The target is a general stress protein from Bacteroidota.

Target sequence: MGFFDQLFGKQGGEEQQAALPWQPLRSLNDLEAALAQSENEKIVLFKHSTRCSISSMAKKRLERSWDYAEGQGPKMYFLDLIAYREISNAIAEELGVMHQSPQLIVVQNGQALMDCSHSDIRWEELQAVL

Starting minibinder: QPRLRLERFVAVGNFSRAHFRVTGDGIPDDAYLVAVARRVNDRGDYEFRLRYRNQRGVDGRLSLVARNIDEESRAALSERLSREALPRLLAQ

Structure prediction before any mutation:
């Protein structure tokens, strides 16, 4: 199926599912750039604890549910909470969202549209806001 | 008199985003201003969307057009924002 996409371009009816394209946040400038991108489109921030099974399961649920074709879907950013506490604090401050772990936040125009945490991180709720 | 201190600045596509710390008498230590700028025309005019926030739940917003902003005028931009916009945001 991808063969015909290359011949005819990405028009209409043949969309290929791809792995969820996480973009890591590794600096305050990365966060500001993500928030700036939210001026163009809704984006998603995912705060992830790499040593927590609840957080890892939430991440896997999102990855399994991801059904966008390559190059489609919102930009998905993840934050390693163990490595980057400063960025976690900045997210809470700039978006006015109390920190939770794990936590998913949908952002548009630099503002949180919704946040959810722990077992409330669900694909259906994310899709309702996108 | 409130003051702005630039902490971070990025540009992504048609948008520039600057994060300022806000200080002054009666201003909480965590107060900040975000300015998002988009170029409006070829004459160097920019539309700004401004958002002031602090931990006490104040959330002021303002849009304005700033004319003749050049790339070398960062301090002048901060002064114009402090003079023209910040009092309006704090009054909300």
């Amino acid at each position: 199926m991808g063969f015909f996409d290359q011949l005819f371009g990405k028009q209409g009816g043949e969309e290929q599912q791809a792995a969820l394209p996480w973009q890591p946040l590794r600096s305050l400038n990365d966060l500001e750039a993500a928030l700036a991108q939210s001026e163009n489109e809704k984006i998603v921030l995912f705060k992830h604890s790499t040593r927590c099974s609840i957080s890892s399961m939430a991440k896997k649920r999102l990855e399994r549910s991801w059904d966008y074709a390559e190059g489609q879907g919102p930009k998905m950013y993840f934050l390693d909470l163990i490595a980057y506490r400063e960025i976690s604090n900045a997210i809470a401050e700039e978006l006015g969202v109390m920190h939770q772990s794990p936590q998913l936040i949908v952002v548009q125009n630099g503002q949180a549209l919704m946040d959810c945490s722990h077992s409330d991180i669900r694909w259906e709720e994310l899709q309702a806001v996108l | 008199q409130p003051r702005l201190r630039l902490e971070r600045f990025v540009a992504v596509g048609n948008f520039s985003r600057a994060h300022f710390r806000v200080t002054g008498d009666g201003i909480p230590d965590d107060a900040y201003l975000v300015a998002v700028a988009r170029r409006v025309n070829d004459r160097g005019d920019y539309e700004f969307r401004l958002r002031y926030r602090n931990q006490r739940g104040v959330d002021g917003r303002l849009s304005l057009v700033a004319r003749n902003i050049d790339e070398e005028s960062r301090a002048a931009l901060s002064e114009r924002l402090s003079r023209e916009a910040l009092p309006r945001l704090l009054a909300q």

All structures and outcomes here are model predictions, not laboratory measurements.

## Positions 15 and 49

Binder Phe15 rests against target Glu39 and Asn40, and binder Arg49 forms a salt bridge with Glu39. What happens with Phe15 to Lys and Arg49 to Tyr?

Predicted affinity decreases, and the model cannot place the mutant confidently. The new lysine apparently does not make up for the two side chains lost.

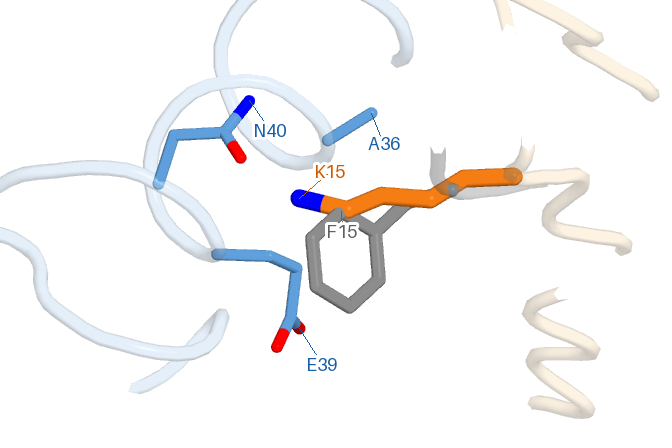
Phe15 to Lys, overlaid on the earlier pose near target Ala36, Glu39 and Asn40, with the old side chain gray, the new orange and the target blue. In every panel, a dashed line is a polar contact in that particular model; the text follows the consensus of the predictions, so the two can differ.

## Aromatics and arginines

Binder Phe15 and Val36 both touch target Glu39, while Arg51 grazes target Gly110 and Gln111, and Arg53 hydrogen-bonds to the target's Glu94 backbone. How do Phe15 to Tyr, Val36 to Phe, Arg51 to Lys and Arg53 to Gln fare?

The modelled interface deteriorates sharply, leaving no reliable pose. Crowding near Glu39 is one possible cause.

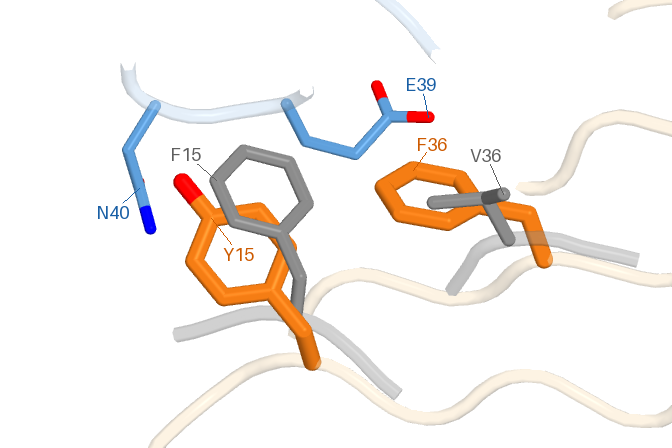
Phe15 to Tyr and Val36 to Phe, overlaid near target Glu39 and Asn40.

## Position 49 alone

Can the binder trade its salt bridge to target Glu39 for a hydrocarbon, through Arg49 to Leu?

The swap is computed to be unfavorable, and the pose becomes uncertain. Leucine cannot pair with a carboxylate, which suggests the charge matters.

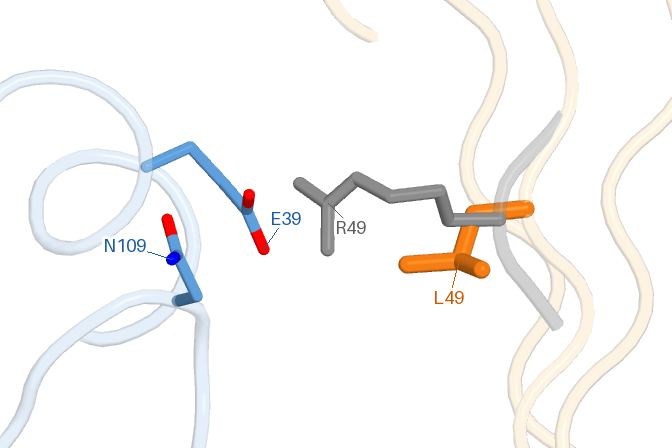
Arg49 to Leu, overlaid near target Glu39 and Asn109.

## Across the sheet

Binder Phe15 lies on target Glu39 and Asn40, His19 meets target Glu94, Gln111 of the target is only brushed by Arg61, and Phe48 has no steady contact. What follows from Phe15 to Val, His19 to Arg, Phe48 to Leu and Arg61 to Gln?

Predicted affinity increases, and this mutant becomes the incumbent, the design to beat. Val15 keeps Glu39, Arg19 keeps Glu94, and binder Arg38 gains hydrogen bonds to Asn40 and the Glu39 backbone, though binder Val12 and Tyr32 lose some packing. The smaller valine may make room for Arg38, but no mutation is isolated.

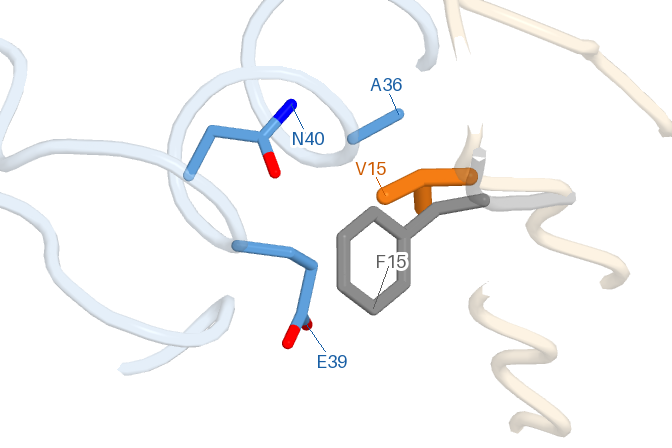
Phe15 to Val beside target Ala36, Glu39 and Asn40.

## Around position 17

Binder Arg17 bridges target Glu32, Glu39 and Glu94 and lies against Leu35 and Ala36. Binder Val10 touches target Glu32 and Ala33, Arg51 touches target Gln111, and Asn14 has no steady partner. What of Val10 to Ile, Asn14 to Leu, Arg17 to Lys and Arg51 to Ala?

Predicted affinity decreases steeply, with no dependable pose. Lysine may not span several carboxylates as arginine does, though the other mutations could be responsible.

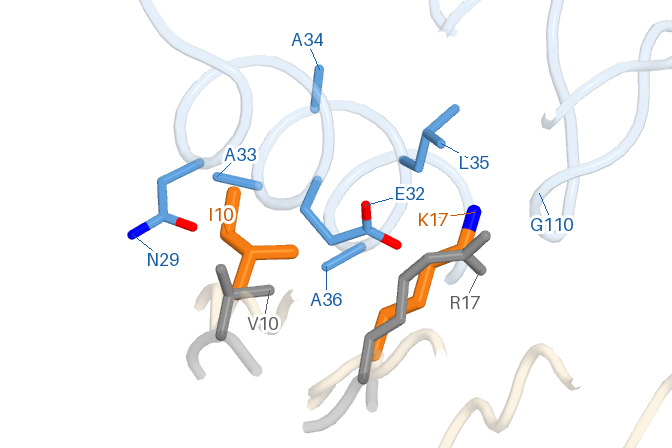
Arg17 to Lys and Val10 to Ile, overlaid near target Glu32, Ala33, Leu35 and Ala36.

## A ring at position 12

Binder Val12 sits on Ala33 and Ala36 of a target helix. Does Val12 to Tyr cover them better?

The modelled interface deteriorates. Tyr12 only skims Ala33, and binder Arg17 loses its packing against target Glu32. This patch seems to suit a compact nonpolar group.

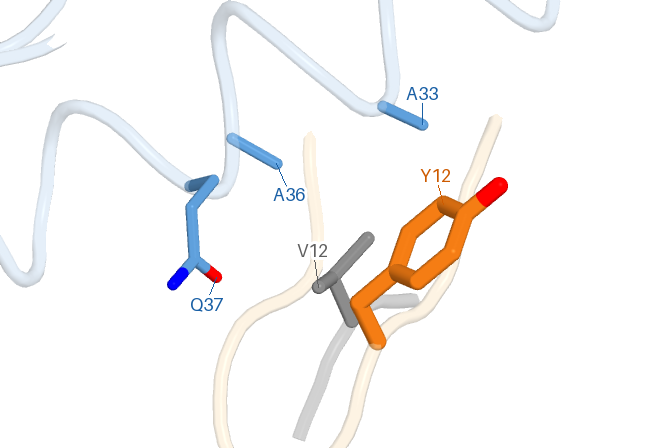
Val12 to Tyr beside target Ala33, Ala36 and Gln37.

## Resizing valines

Binder Val10 contacts target Glu32 and Ala33, and Val15 contacts target Glu39. How much do Val10 to Ile and Val15 to Ala matter?

The pair is computed to be strongly unfavorable, and no trustworthy pose emerges. Isoleucine may crowd the helix, or alanine may fall short of it.

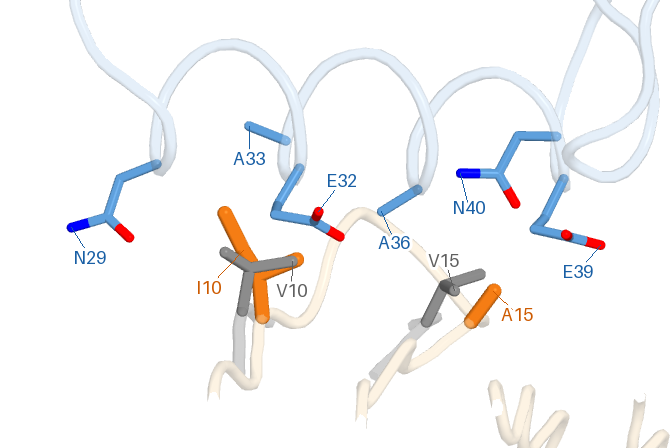
Val10 to Ile and Val15 to Ala near target Glu32, Ala33 and Glu39.

## Less positive charge

Binder Arg17 pairs with the target's glutamates, Arg19 touches target Glu94, and Arg51 and, faintly, Gln61 reach target Gln111. Where do Arg17 to Asn, Arg19 to Tyr, Arg51 to Leu and Gln61 to Leu lead?

The modelled interface deteriorates greatly, and placement is uncertain. Removing arginines opposite an acidic surface probably costs charge complementarity.

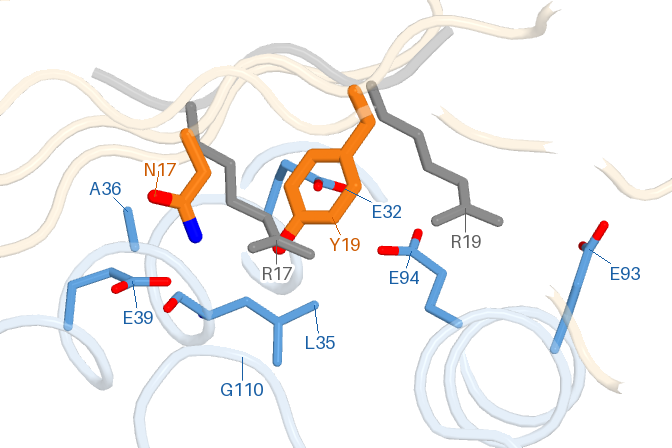
Arg17 to Asn and Arg19 to Tyr, overlaid near target Glu32, Glu39, Glu93 and Glu94.

## Moving a hydroxyl

Binder Val36 leans on target Glu39, while Ser63 has no lasting contact. What do Val36 to Thr and Ser63 to Ala do?

Predicted affinity decreases. Thr36 still touches Glu39, and binder Asn14 and Arg49 gain contacts with target Asn40 and Asn109 respectively. However, binder Val10 and Arg17 lose packing and Arg38 loses its backbone hydrogen bond, perhaps reflecting a small shift.

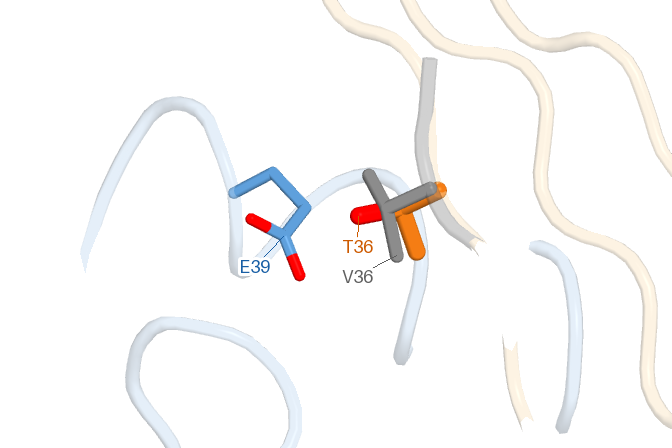
Val36 to Thr beside target Glu39.

## Position 36 alone

Is there room for Val36 to Phe where the binder's valine meets target Glu39?

This single mutation is computed to be highly unfavorable, without a convincing pose. The ring is probably too bulky, which could also explain the earlier mutant containing it.

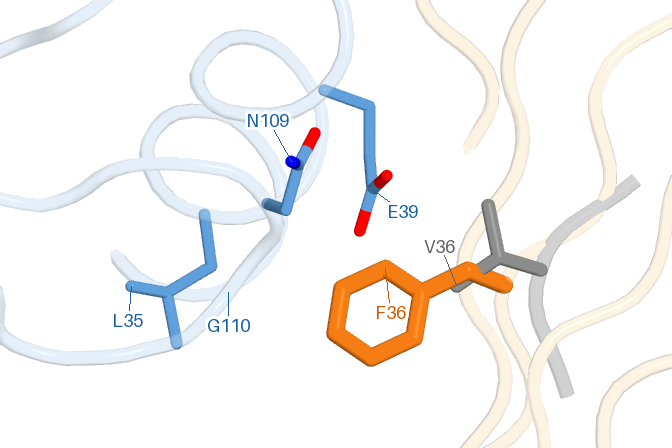
Val36 to Phe near target Leu35, Glu39, Asn109 and Gly110.

## The first strand

Binder Arg8 touches target Leu28 and bridges Glu32 and Glu94, while binder Val10 rests on target Glu32 and Ala33. What comes of Arg8 to Glu with Val10 to Met?

Predicted affinity decreases markedly, and the pose is unresolved. Repulsion between glutamates is the likely cause, though methionine may contribute.

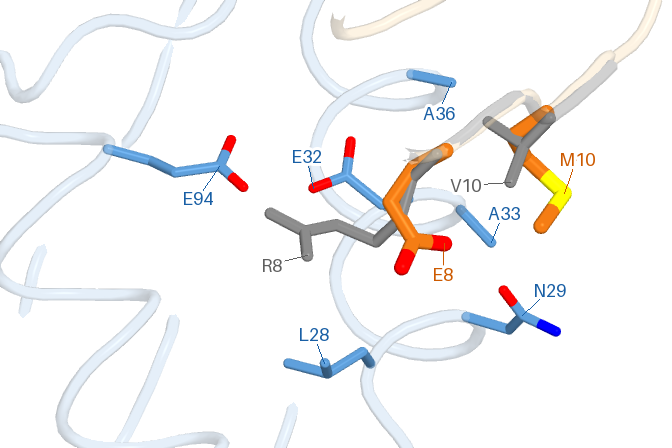
Arg8 to Glu and Val10 to Met near target Leu28, Glu32, Ala33 and Glu94.

## A strand and a loop

Neither binder Leu6, in a strand, nor Asp30, in a loop, steadily touches the target. Do Leu6 to Ala and Asp30 to Arg register?

The modelled interface improves, and both are carried forward. Arg30 brushes target Glu93, and binder Tyr32 regains its packing and backbone hydrogen bond there. Reversing the charge near Glu93 plausibly helps, although Ala6 may share the credit.

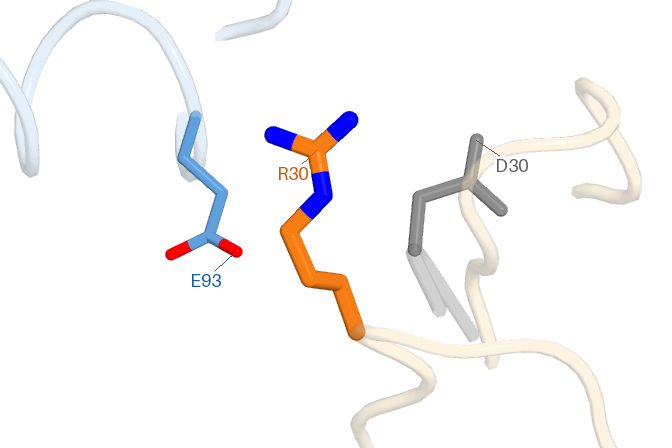
Asp30 to Arg beside target Glu93.

## The fourth strand

Binder Arg49 bridges target Glu39 and hydrogen-bonds to the Asn109 backbone, and binder Arg51 lies against target Gln111. How do Arg49 to Ile and Arg51 to Tyr compare?

Predicted affinity decreases. Ile49 has no steady contact, and Tyr51 only grazes Asn109 and Gln111. Binder Arg17 picks up a bridge to Glu39, apparently an insufficient substitute.

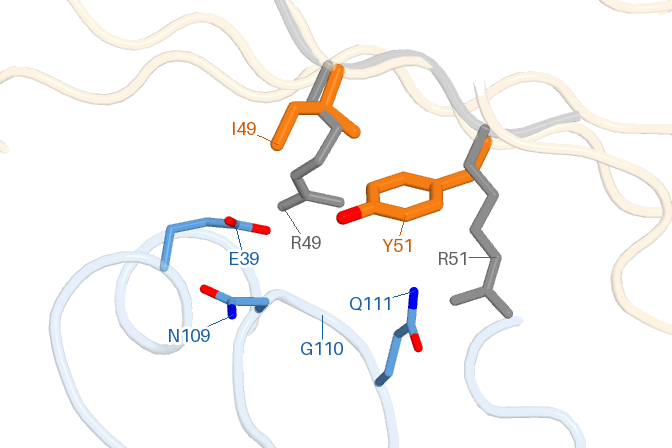
Arg49 to Ile and Arg51 to Tyr near target Glu39, Asn109 and Gln111.

## Positions 12 and 49

Binder Val12 covers target Ala33 and Ala36, and Arg49 engages target Glu39 and Asn109. What about Val12 to Glu with Arg49 to Gln?

The modelled interface deteriorates severely, with no assured pose. A carboxylate probably suits the alanines poorly, and glutamine cannot form the salt bridge.

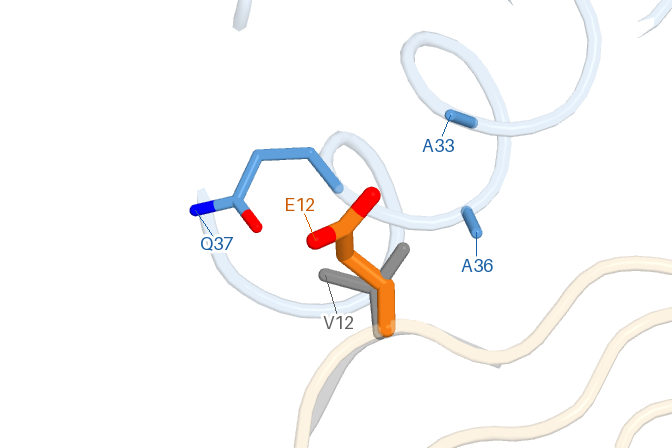
Val12 to Glu near target Ala33, Ala36 and Gln37.

## Position 16

Binder Ser16, in the second strand, has no steady target contact. Does Ser16 to Val change anything?

It is computed to be favorable and joins the incumbent. Val16 makes no steady contact either, so contacts do not explain the gain. Valine favors strands and may brace its neighbors, Val15 and Arg17.

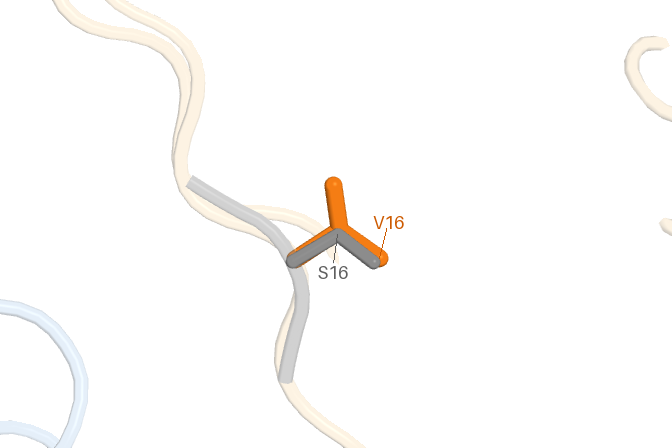
Ser16 to Val, with no target residue close enough to draw.

## Rearranging polar groups

Binder Tyr32 rests on target Glu93 and Val36 on target Glu39, while Asn54 and Ser78 lack steady partners. What results from Tyr32 to Phe, Val36 to Thr, Asn54 to Ser and Ser78 to Ala?

Predicted affinity is about unchanged, so the incumbent stays. Phe32 and Thr36 keep their contacts, and binder Arg38 adds packing on Glu39. Similar shapes seem tolerated here, though effects could cancel.

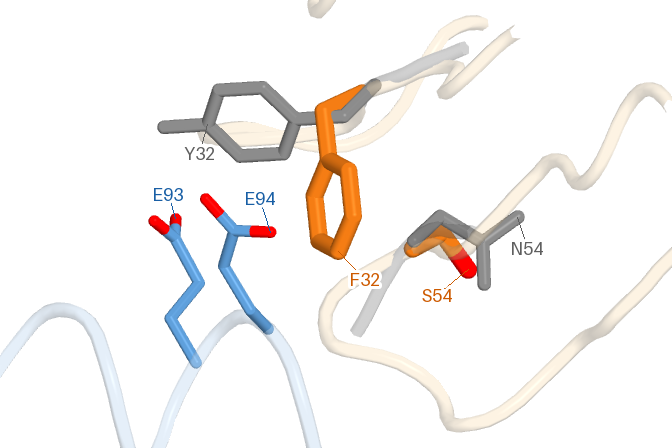
Tyr32 to Phe and Asn54 to Ser near target Glu93 and Glu94.

## Positions 12 and 36

Binder Val12 now touches target Ala33, Ala36 and Gln37, and Val36 touches target Glu39. What happens with Val12 to Phe and Val36 to Thr?

Predicted affinity decreases substantially. Phe12 keeps only Gln37, and binder Arg38 loses its hydrogen bonds, despite gains at binder Asn14, Val15 and Arg49. Thr36 retains its contact and appeared in a neutral mutant, so the ring is the likelier cause.

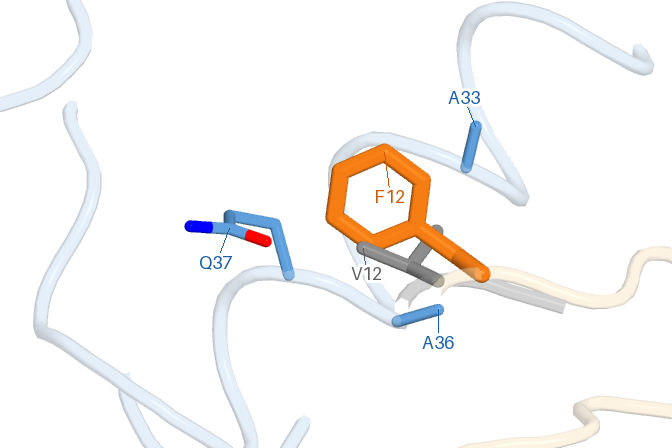
Val12 to Phe beside target Ala33, Ala36 and Gln37.

## Two glutamates

Binder Glu47, in a strand, and Glu71, in a loop, make no steady target contact. What is the effect of Glu47 to Ala and Glu71 to Ile?

The modelled interface improves, and both are kept. Neither new residue gains a steady contact, and binder Arg51 loses its packing on target Gln111, so contacts offer no explanation. Less negative charge may ease the approach to an acidic surface.

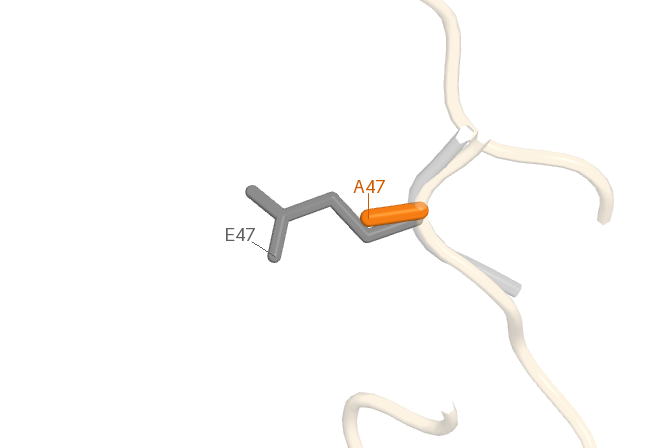
Glu47 to Ala, with no target residue close enough to draw.

## What the predictions favor

This mutant is the overall best, with a confidently modelled interface and predicted affinity far above the start.

Final sequence: QPRLRAERFVAVGNVVRARFRVTGDGIPDRAYLVAVARRVNDRGDYALRLRYRNQRGVDGQLSLVARNIDIESRAALSERLSREALPRLLAQ

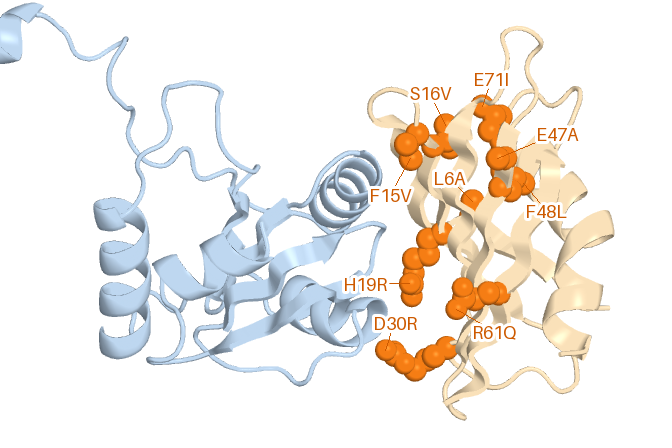
The final complex, target pale blue and binder pale orange, with side chains that differ from the start as orange spheres.

The predictions favor a sheet that presents arginines to the target's acidic helices. Binder Arg8 and Arg17 pair with target Glu32 and Glu94, Arg19 with Glu93 and Glu94, and Arg49 with Glu39. Binder Arg38 hydrogen-bonds to target Asn40 and the Glu39 backbone, and Arg53 to the Glu94 backbone. Among these, only Arg49 is tested alone.

Between the charges, the models favor compact valines: binder positions 10 and 12 over the target's Ala33 region, and 15 and 36 against Glu39. An aromatic ring at binder position 32 fits against target Glu93. Away from the contacts, valine at 16 is computed to help, and fewer acidic residues may help too. The predictions argue against rings at 12 or 36, acids facing the target's glutamates, and giving up the salt-bridging arginines.